# Antibody Fv designs against a MarR family protein from Planctomycetia

Target sequence: MTKNKPKGKGTAPDRFRILNAFVDFSLRELTRNEIAVWMVLFRDTRKGTATVSQKFIAERCGISERTVRRMVLQLVNAGLLVVVRRGGIAVGASTYKVIPVTKTNFERRSKRWSIKEDNQLSG

Starting Fv, numbered sequentially along each chain: VH: EVQLVESGGGLVQPGGSLRLSCAASGFTFSDYDMHWVRQAPGKGLEWVASIWVIYDDTYYADSVKGRFTISADTSKNTAYLQMNSLRAEDTAVYYCARSDYYLGPLYGAMDYWGQGTLVTVSS VL: DIQMTQSPSSLSASVGDRVTITCRASQSDLKLVAWYQQKPGKAPKLLIYSADNLLSGVPSRFSGSRSGTDFTLTISSLQPEDFATYYCQQYGILPFTFGQGTKVEIK

The predicted pose of the binder on its target:
Amino acid sequence: MTKNKPKGKGTAPDRFRILNAFVDFSLRELTRNEIAVWMVLFRDTRKGTATVSQKFIAERCGISERTVRRMVLQLVNAGLLVVVRRGGIAVGASTYKVIPVTKTNFERRSKRWSIKEDNQLSG
Amino acid sequence: EVQLVESGGGLVQPGGSLRLSCAASGFTFSDYDMHWVRQAPGKGLEWVASIWVIYDDTYYADSVKGRFTISADTSKNTAYLQMNSLRAEDTAVYYCARSDYYLGPLYGAMDYWGQGTLVTVSS
Amino acid sequence: DIQMTQSPSSLSASVGDRVTITCRASQSDLKLVAWYQQKPGKAPKLLIYSADNLLSGVPSRFSGSRSGTDFTLTISSLQPEDFATYYCQQYGILPFTFGQGTKVEIK
Repeated sequence: MTKNKPKGKGTAPDRFRILNAFVDFSLRELTRNEIAVWMVLFRDTRKGTATVSQKFIAERCGISERTVRRMVLQLVNAGLLVVVRRGGIAVGASTYKVIPVTKTNFERRSKRWSIKEDNQLSG
Repeated sequence: EVQLVESGGGLVQPGGSLRLSCAASGFTFSDYDMHWVRQAPGKGLEWVASIWVIYDDTYYADSVKGRFTISADTSKNTAYLQMNSLRAEDTAVYYCARSDYYLGPLYGAMDYWGQGTLVTVSS
Repeated sequence: DIQMTQSPSSLSASVGDRVTITCRASQSDLKLVAWYQQKPGKAPKLLIYSADNLLSGVPSRFSGSRSGTDFTLTISSLQPEDFATYYCQQYGILPFTFGQGTKVEIK
């Protein structure tokens, strides 16, 4: 009856491709707690976006909710998350974009990183 | 070379509708987020809407939520802003911009902007 | 919403002056702040991303820094082409928010 058909357009990244790229390009730059928080959020994504309470993240990671909030900001600063909607007692769970890294985009990052190094040559 | 060309602005009465277009070239369109940012005459910049092109996922400022719809057509490399129920306070130059969330700490800032298109909402 | 409180709203300066513009974020520990330059009748142009990273092709007289919630754009020696309005913006937490702008005028 109803068909799910994304027709002739680019497709969303495969979840295994996202996970593989995270392992290959991001993992070495993150702390254990940052990795744990990312994993909980990534598992709960639907079309790249996860809606999850900080309490649930904290329980899964074995850390405090305060530590979760700090880890979320570190992941934001690393370019791996965007906070779409902050949760709270009156608002409910938080919503996050989980930013995929791909081989192509990592290669663009490496080129811009090289340009950044050239621009930072100083005495 | 990257180009973003807006069109579709004009004079419209309150309660009217306009559709803005942003034609993109010189980059892989689905690798970027597209944004609409507006600037009322003599005023600052205000974020309006964004689309995460690969997931077709959309985000809106509260001031336009329910009235404006951002969309993208990857086959035409074009983003759109459908503006309904227009009000005098929607009068502004509307810019489209792109950002690349895949680049880690280099990401996410709006690195290319179109020339803007003027929308005037007046009786 | 994250407020970006920018100061001053305007300033007058001469060619060769050192100019400093400050933007204060209402969110602690946030580093994703960009700076844009906008000349009259033109679109904004990205100068700095992630607080202190200069975009390729932007003159080295521009620099950015962060101390806690305070973000600073510095022009070390103002040039005639630098008279413009400057905006900070955070892009880590929706809604994306801009400072009110700082107009840099010739004295």

All structures described here, and all gains, losses and ties in binding, were computed rather than measured.

## VH L103Y/D111H and VL L30Y

With VH L103Y/D111H and VL L30Y, the binder was expected to bind about as tightly as the starting Fv, which remained the parent sequence.

In CDR-H3, VH L103 had rested against target R109. The larger tyrosine kept that contact, reached target V101 and F106, and hydrogen-bonded to E29 and the F25 backbone. VL Y30 in CDR-L1 turned a glancing contact into packing against target L73 and V76, with a hydrogen bond to R86. However, VH D111H gave up a salt bridge to target R112, and as the Fv shifted, VH D100 lost its bridge to target R108. Gains and losses may have cancelled.

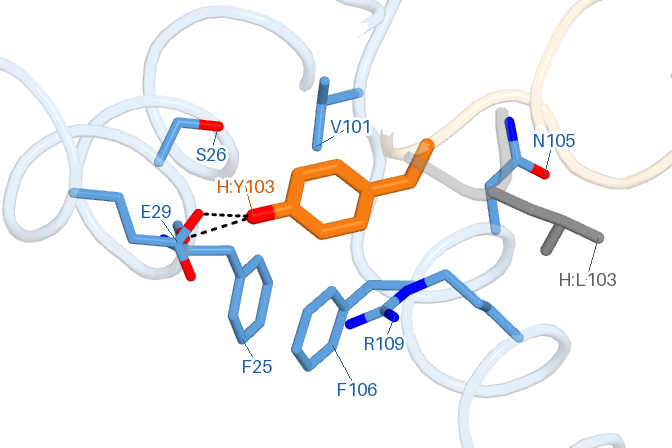
VH L103Y near target F25, E29, V101, F106 and R109, with the old side chain in gray, the new one in orange and target residues in blue. The close-ups each come from a single predicted structure, whose polar contacts are dashed; the text goes by what most predictions agree on, which may be fewer bonds.

## VH Y101L/D111Y and VL L30I

Scoring VH Y101L/D111Y with VL L30I suggested essentially unchanged binding, and the parent sequence was kept.

VH Y101 had lain against target K97 and I99, whereas leucine met target N105 in a shifted pose. VH Y111 formed no lasting contact in place of the salt bridge to target R112, and VL I30 stayed peripheral. VL F96 picked up target V82, but VH Y102 left target P100 and N105. The contacts did not explain why these losses cost so little.

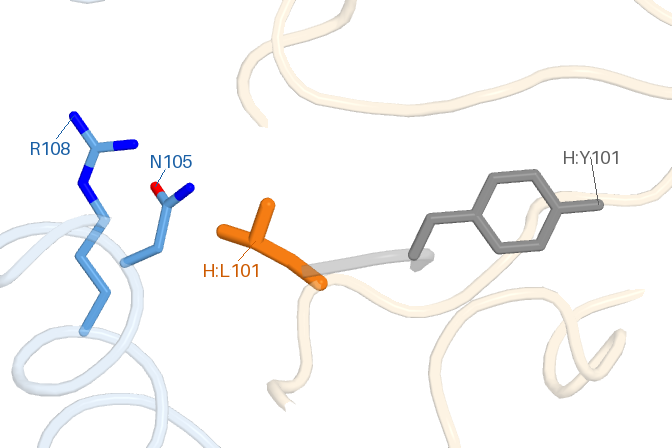
VH Y101L near target N105 and R108, with the old binder laid onto the new pose.

## VH Y101S/G104W and VL L30N

For VH Y101S/G104W with VL L30N, the predicted result was a large loss relative to the parent sequence, and the edits were dropped.

Serine at VH 101 only brushed target I99 and P100, lacking the ring that had covered K97 and I99. VH W104 settled against target A78, which glycine had only skirted, while VL N30 remained marginal. The pose moved, and VL Q27 lost its hydrogen bond to target R86. Removing bulk at one CDR-H3 position and adding it at another may have unseated the loop.

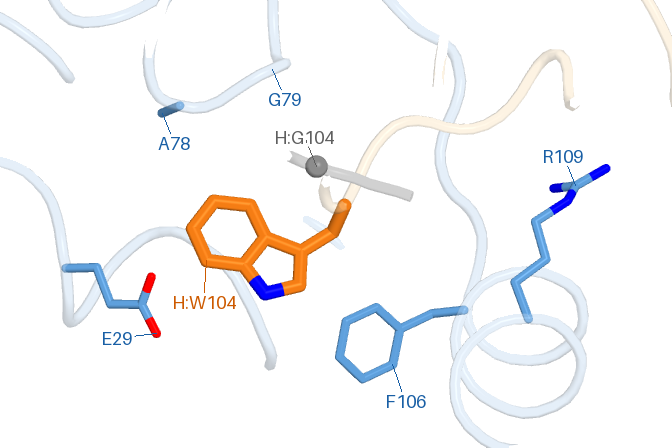
VH G104W with target E29, A78, G79, F106 and R109.

## VH Y107K and VL S56D/G92P

The edits VH Y107K and VL S56D/G92P were predicted to make the binder far less potent at binding, and none was retained.

No reliable complex emerged, so only the old contacts offered clues. VH Y107 had grazed target G79, and VL S56 had no consistent partner. VL G92 in CDR-L3, however, had formed a backbone-to-backbone hydrogen bond with the target strand at V83. Proline has no amide hydrogen and restricts backbone geometry, making it a plausible but unproven cause.

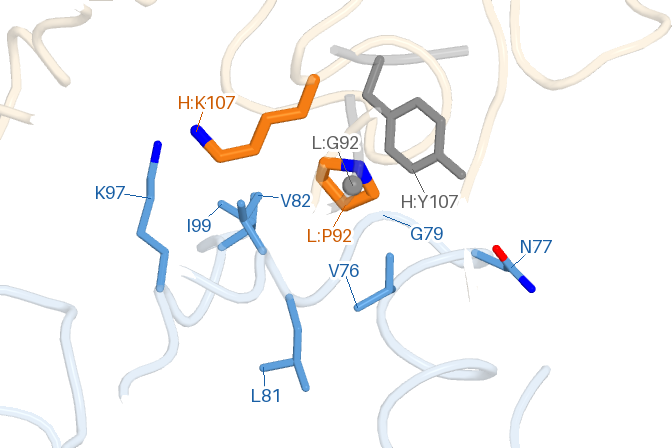
VH Y107K and VL G92P near target G79, L81, V82 and I99, with the variant laid onto the earlier design's pose.

## VH D57L/G104H and VL D52N

For the VH D57L/G104H and VL D52N variant, the interface was predicted to bind better, and this design became the parent sequence.

The contacts offered little explanation. VH 57 in CDR-H2 stayed on the fringe near target T49, VH H104 lightly touched target E29, A78 and W113, and VL 52 had no stable contact before or after. VH D100 even lost its bridge to target R108, though it now paired with R109 and R112, and VH Y101 came off target K97. No single edit could be credited.

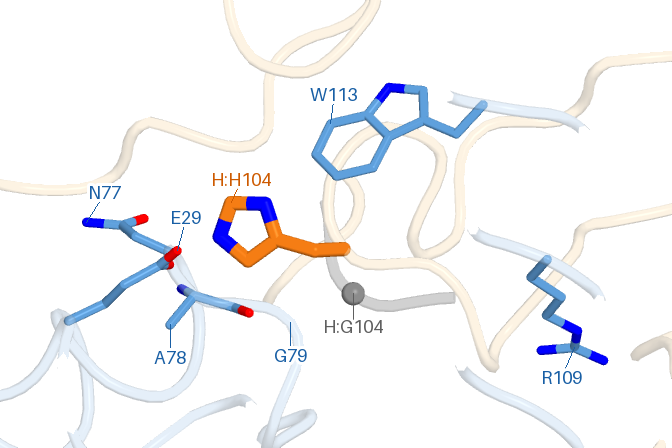
VH G104H among target E29, A78, G79, R109 and W113.

## VH Y102V/P105E and VL I93V

The modeled complex suggested that VH Y102V/P105E with VL I93V greatly loosened binding, so the parent sequence stood.

VH Y102 had spanned target P100, N105 and R109, but valine held only N105, through packing and a backbone hydrogen bond. VH P105 had leaned on target W113, whereas glutamate merely approached R112. VL V93 preserved the contact with target V83. In the altered pose, VH D31 also lost its salt bridge to target R108. Reduced packing by CDR-H3 may have contributed to the decline.

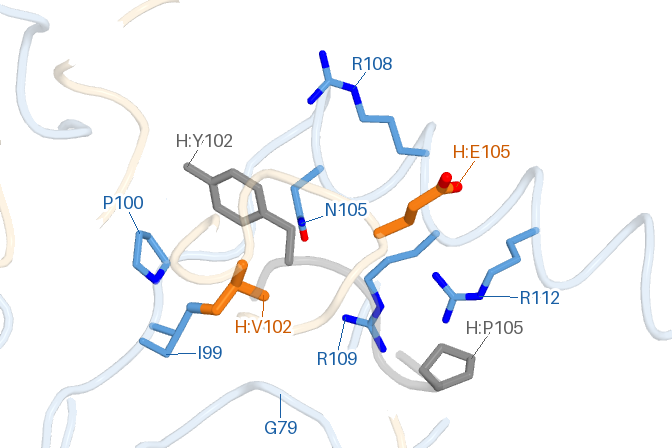
VH Y102V/P105E near target P100, N105, R108, R109 and R112.

## VH D56E/Y107R and VL L55E

With VH D56E/Y107R and VL L55E, the binder was expected to bind about as tightly as the parent sequence, which was retained.

VH 56 exchanged a faint contact with target K5 for one with K9, and VL 55 lost its slight touch on target K116. Neither glutamate found a salt bridge despite the nearby lysines. VH R107 gave up the tyrosine's packing on target G79, but VH P105 took over that spot, perhaps compensating. A positive charge at VH 107 thus appeared tolerable, which cast further suspicion on VL G92P in the earlier design.

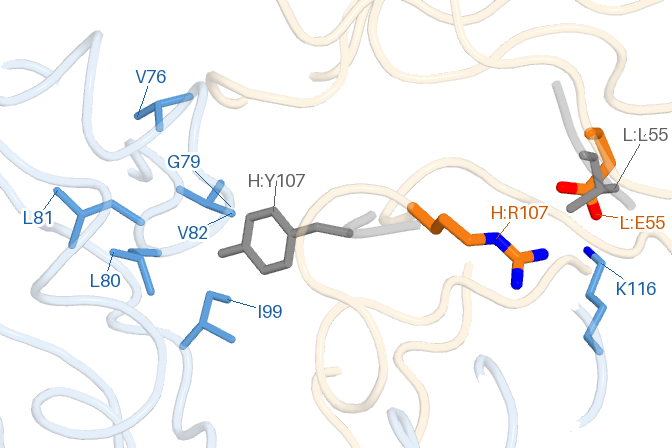
VH Y107R and VL L55E with target V76, G79, V82, I99 and K116.

## VH Y102R/H104N

Scoring VH Y102R/H104N suggested little change in binding, and neither edit was carried forward.

Like valine before it, VH R102 packed against target N105 and made a backbone hydrogen bond there. It also brought a positive charge close to target R108. VH N104 made only light contacts, as histidine had. The tie was hard to explain from these contacts, but it suggested that a ring at VH 102 was not essential.

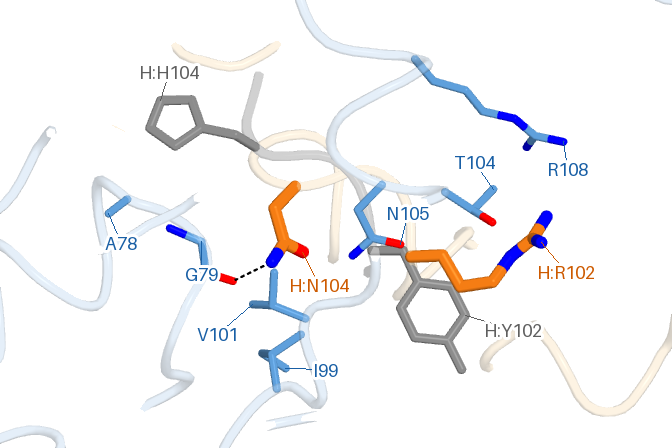
VH Y102R/H104N near target A78, G79, N105 and R108.

## VH Y102W and VL L30W/L55R

For VH Y102W with VL L30W/L55R, the computed result was a steep loss in binding, and the design was discarded.

The Fv could not be placed with confidence. Tryptophan may have been too broad for the site that VH Y102 occupied among target P100, N105 and R109, or for the edge position of VL L30 beside target V76 and N77. VL R55 also put a positive charge where leucine had skimmed target K116. These possibilities could not be separated.

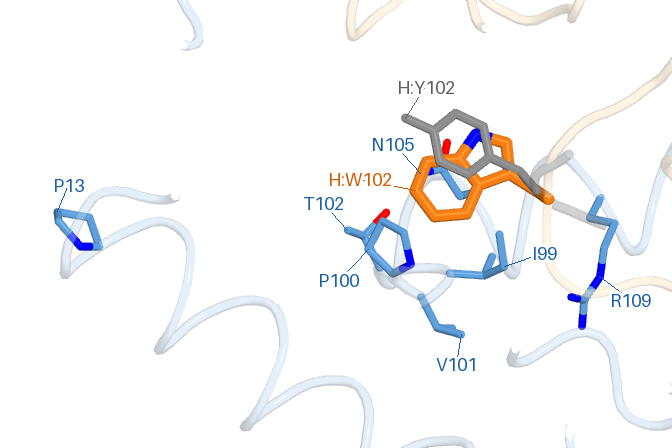
VH Y102W with target I99, P100, V101, N105 and R109.

## VH D56Y/D100E

VH D56Y/D100E was predicted to leave the binder about equally potent at binding, so the parent sequence did not change.

VH Y56 lay against target N4 and P6, where aspartate had scarcely reached K5. VH D100 had bridged to target R109 and R112, but glutamate, despite having the same charge, only grazed R112. VH Y101 and Y102 also slipped off target I99 and P100, respectively. New packing at the target's N-terminus may have offset the weaker CDR-H3 contacts.

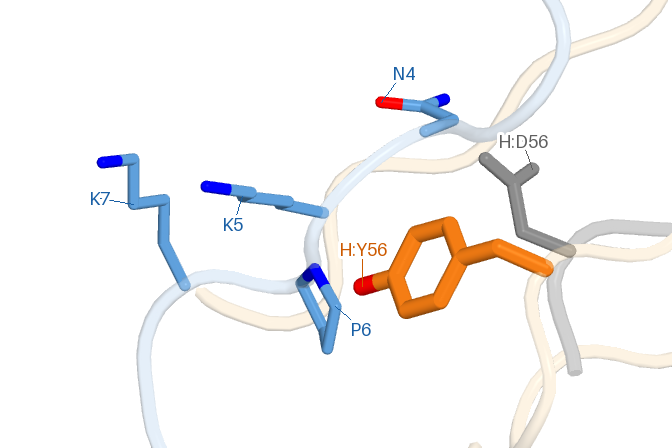
VH D56Y beside target N4, K5, P6 and K7.

## VH Y55R and VL L30N

For the VH Y55R and VL L30N variant, the interface was predicted to bind far worse, and both edits were set aside.

No dependable binding mode was found. VH Y55 in CDR-H2 had nestled against target A12, K47 and G48, so arginine would replace a flat ring with a positive charge beside a lysine. VL L30 had only brushed target V76 and N77. However, both designs containing VL L30N fared very poorly, so VH Y55R could not be blamed alone.

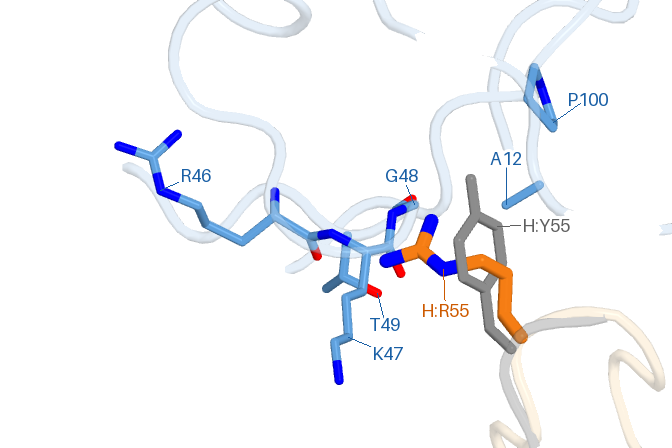
VH Y55R near target A12, R46, K47 and G48, with the variant laid onto the earlier design's pose.

## VH Y32Q/P105N

The modeled complex suggested that VH Y32Q/P105N tightened binding, and this design became the parent sequence.

Both positions lost contact. VH Q32 in CDR-H1 gave up the tyrosine's faint touch on target R112, and VH N105 traded proline's packing on target W113 for light contact with R112 and D118. The gains came elsewhere as the pose shifted: VH Y55 reached target P100, VH D100 regained its bridge to target R108, and VH Y101 returned to target K97. Removing proline may have let CDR-H3 settle better, although the earlier design with VH P105E showed that removal alone was no guarantee.

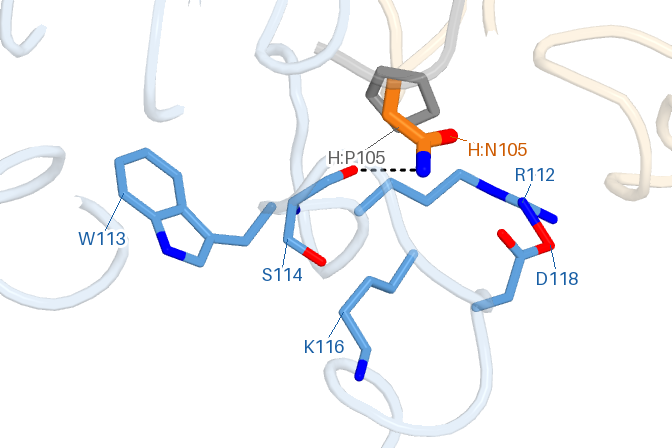
VH P105N near target R112, W113 and D118.

## VH H104S/N105P and VL K31R

With VH H104S/N105P and VL K31R, the binder was expected to bind less tightly, and the parent sequence was kept.

VH H104 had come to rest on target R112, whereas serine only skirted G79 and R109. The restored VH P105 packed against target R109, and VL R31 reproduced lysine's contacts with target N77. In the new pose, VH Y55, Y59 and Y101 lost target P100, K97 and V82, respectively. This was consistent with asparagine at VH 105 helping to seat the Fv, though the effect was not isolated.

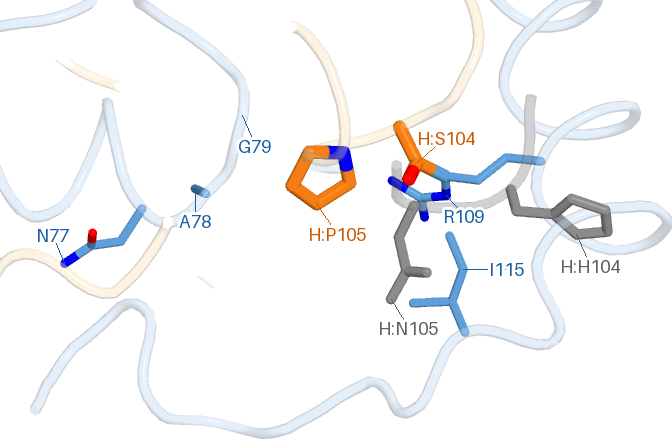
VH H104S/N105P near target A78, G79, R109 and I115, with the old binder laid onto the new pose.

## VH S30N/D31W/Y59L

Scoring VH S30N/D31W/Y59L suggested poorer binding, and these edits were not adopted.

VH N30 turned a passing contact into a hydrogen bond with the target G10 backbone. VH W31 found target P13 but sacrificed the salt bridge to R108, and VH L59 kept target V84 while losing K97. VH Y102 also lost its packing on target I99 and its hydrogen bond to the P100 backbone. These losses seemingly outweighed the new contacts.

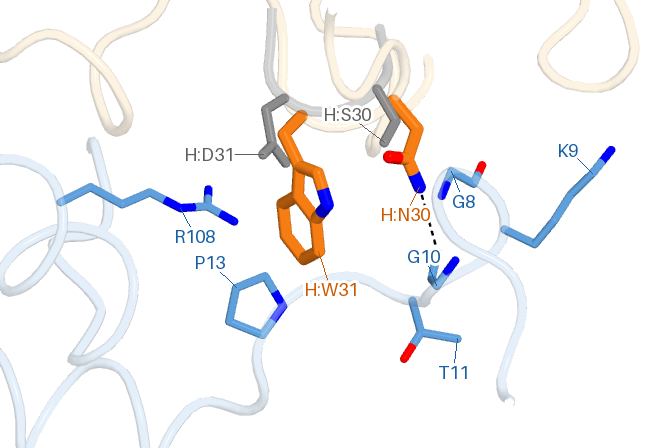
VH S30N/D31W near target G10, T11, P13 and R108.

## Final design and target preferences

The best design carried VH Y32Q/D57L/G104H/P105N and VL D52N. It was predicted to bind far better than the starting Fv, with a confidently modeled interface.

Final sequence: VH: EVQLVESGGGLVQPGGSLRLSCAASGFTFSDQDMHWVRQAPGKGLEWVASIWVIYDLTYYADSVKGRFTISADTSKNTAYLQMNSLRAEDTAVYYCARSDYYLHNLYGAMDYWGQGTLVTVSS VL: DIQMTQSPSSLSASVGDRVTITCRASQSDLKLVAWYQQKPGKAPKLLIYSANNLLSGVPSRFSGSRSGTDFTLTISSLQPEDFATYYCQQYGILPFTFGQGTKVEIK

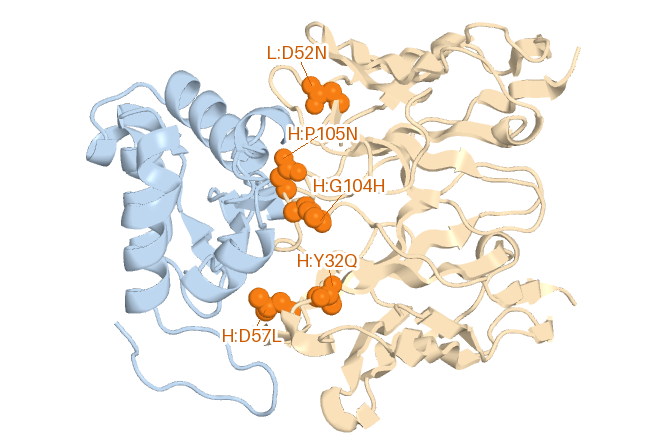
The final complex, with the target in pale blue, the binder in pale orange and side chains that differ from the start as orange spheres.

The predictions favored acidic residues facing the target's basic side chains, with VH D31 and D100 at target R108 and VH D33 at target K97. They also favored an aromatic core. VH W52, Y55, Y59, Y101 and Y102 covered the target surface around G48, V84 and K97 to V101, while VH Y107 lay across target N77 to G79. Some of these positions tolerated substitution, but no design that replaced one of them improved.

On the light chain, the favored arrangement paired the VL G92 and L94 backbones with target V83, with hydrophobic VL I93, L94 and F96 against target V82 to V84. VL D29, K31 and L32 held the target helix around N77, and VL Q27 hydrogen-bonded to target R86.

The predicted gains came from editing the margins, including histidine at VH 104 and asparagine at VH 105, while leaving this core intact. The models argued against proline at VL 92, asparagine or tryptophan at VL 30, arginine at VH 55, serine at VH 101, valine or tryptophan at VH 102, and tryptophan at VH 31 or 104. Each of these was tested only alongside other edits, so each remained a suspect rather than an established cause.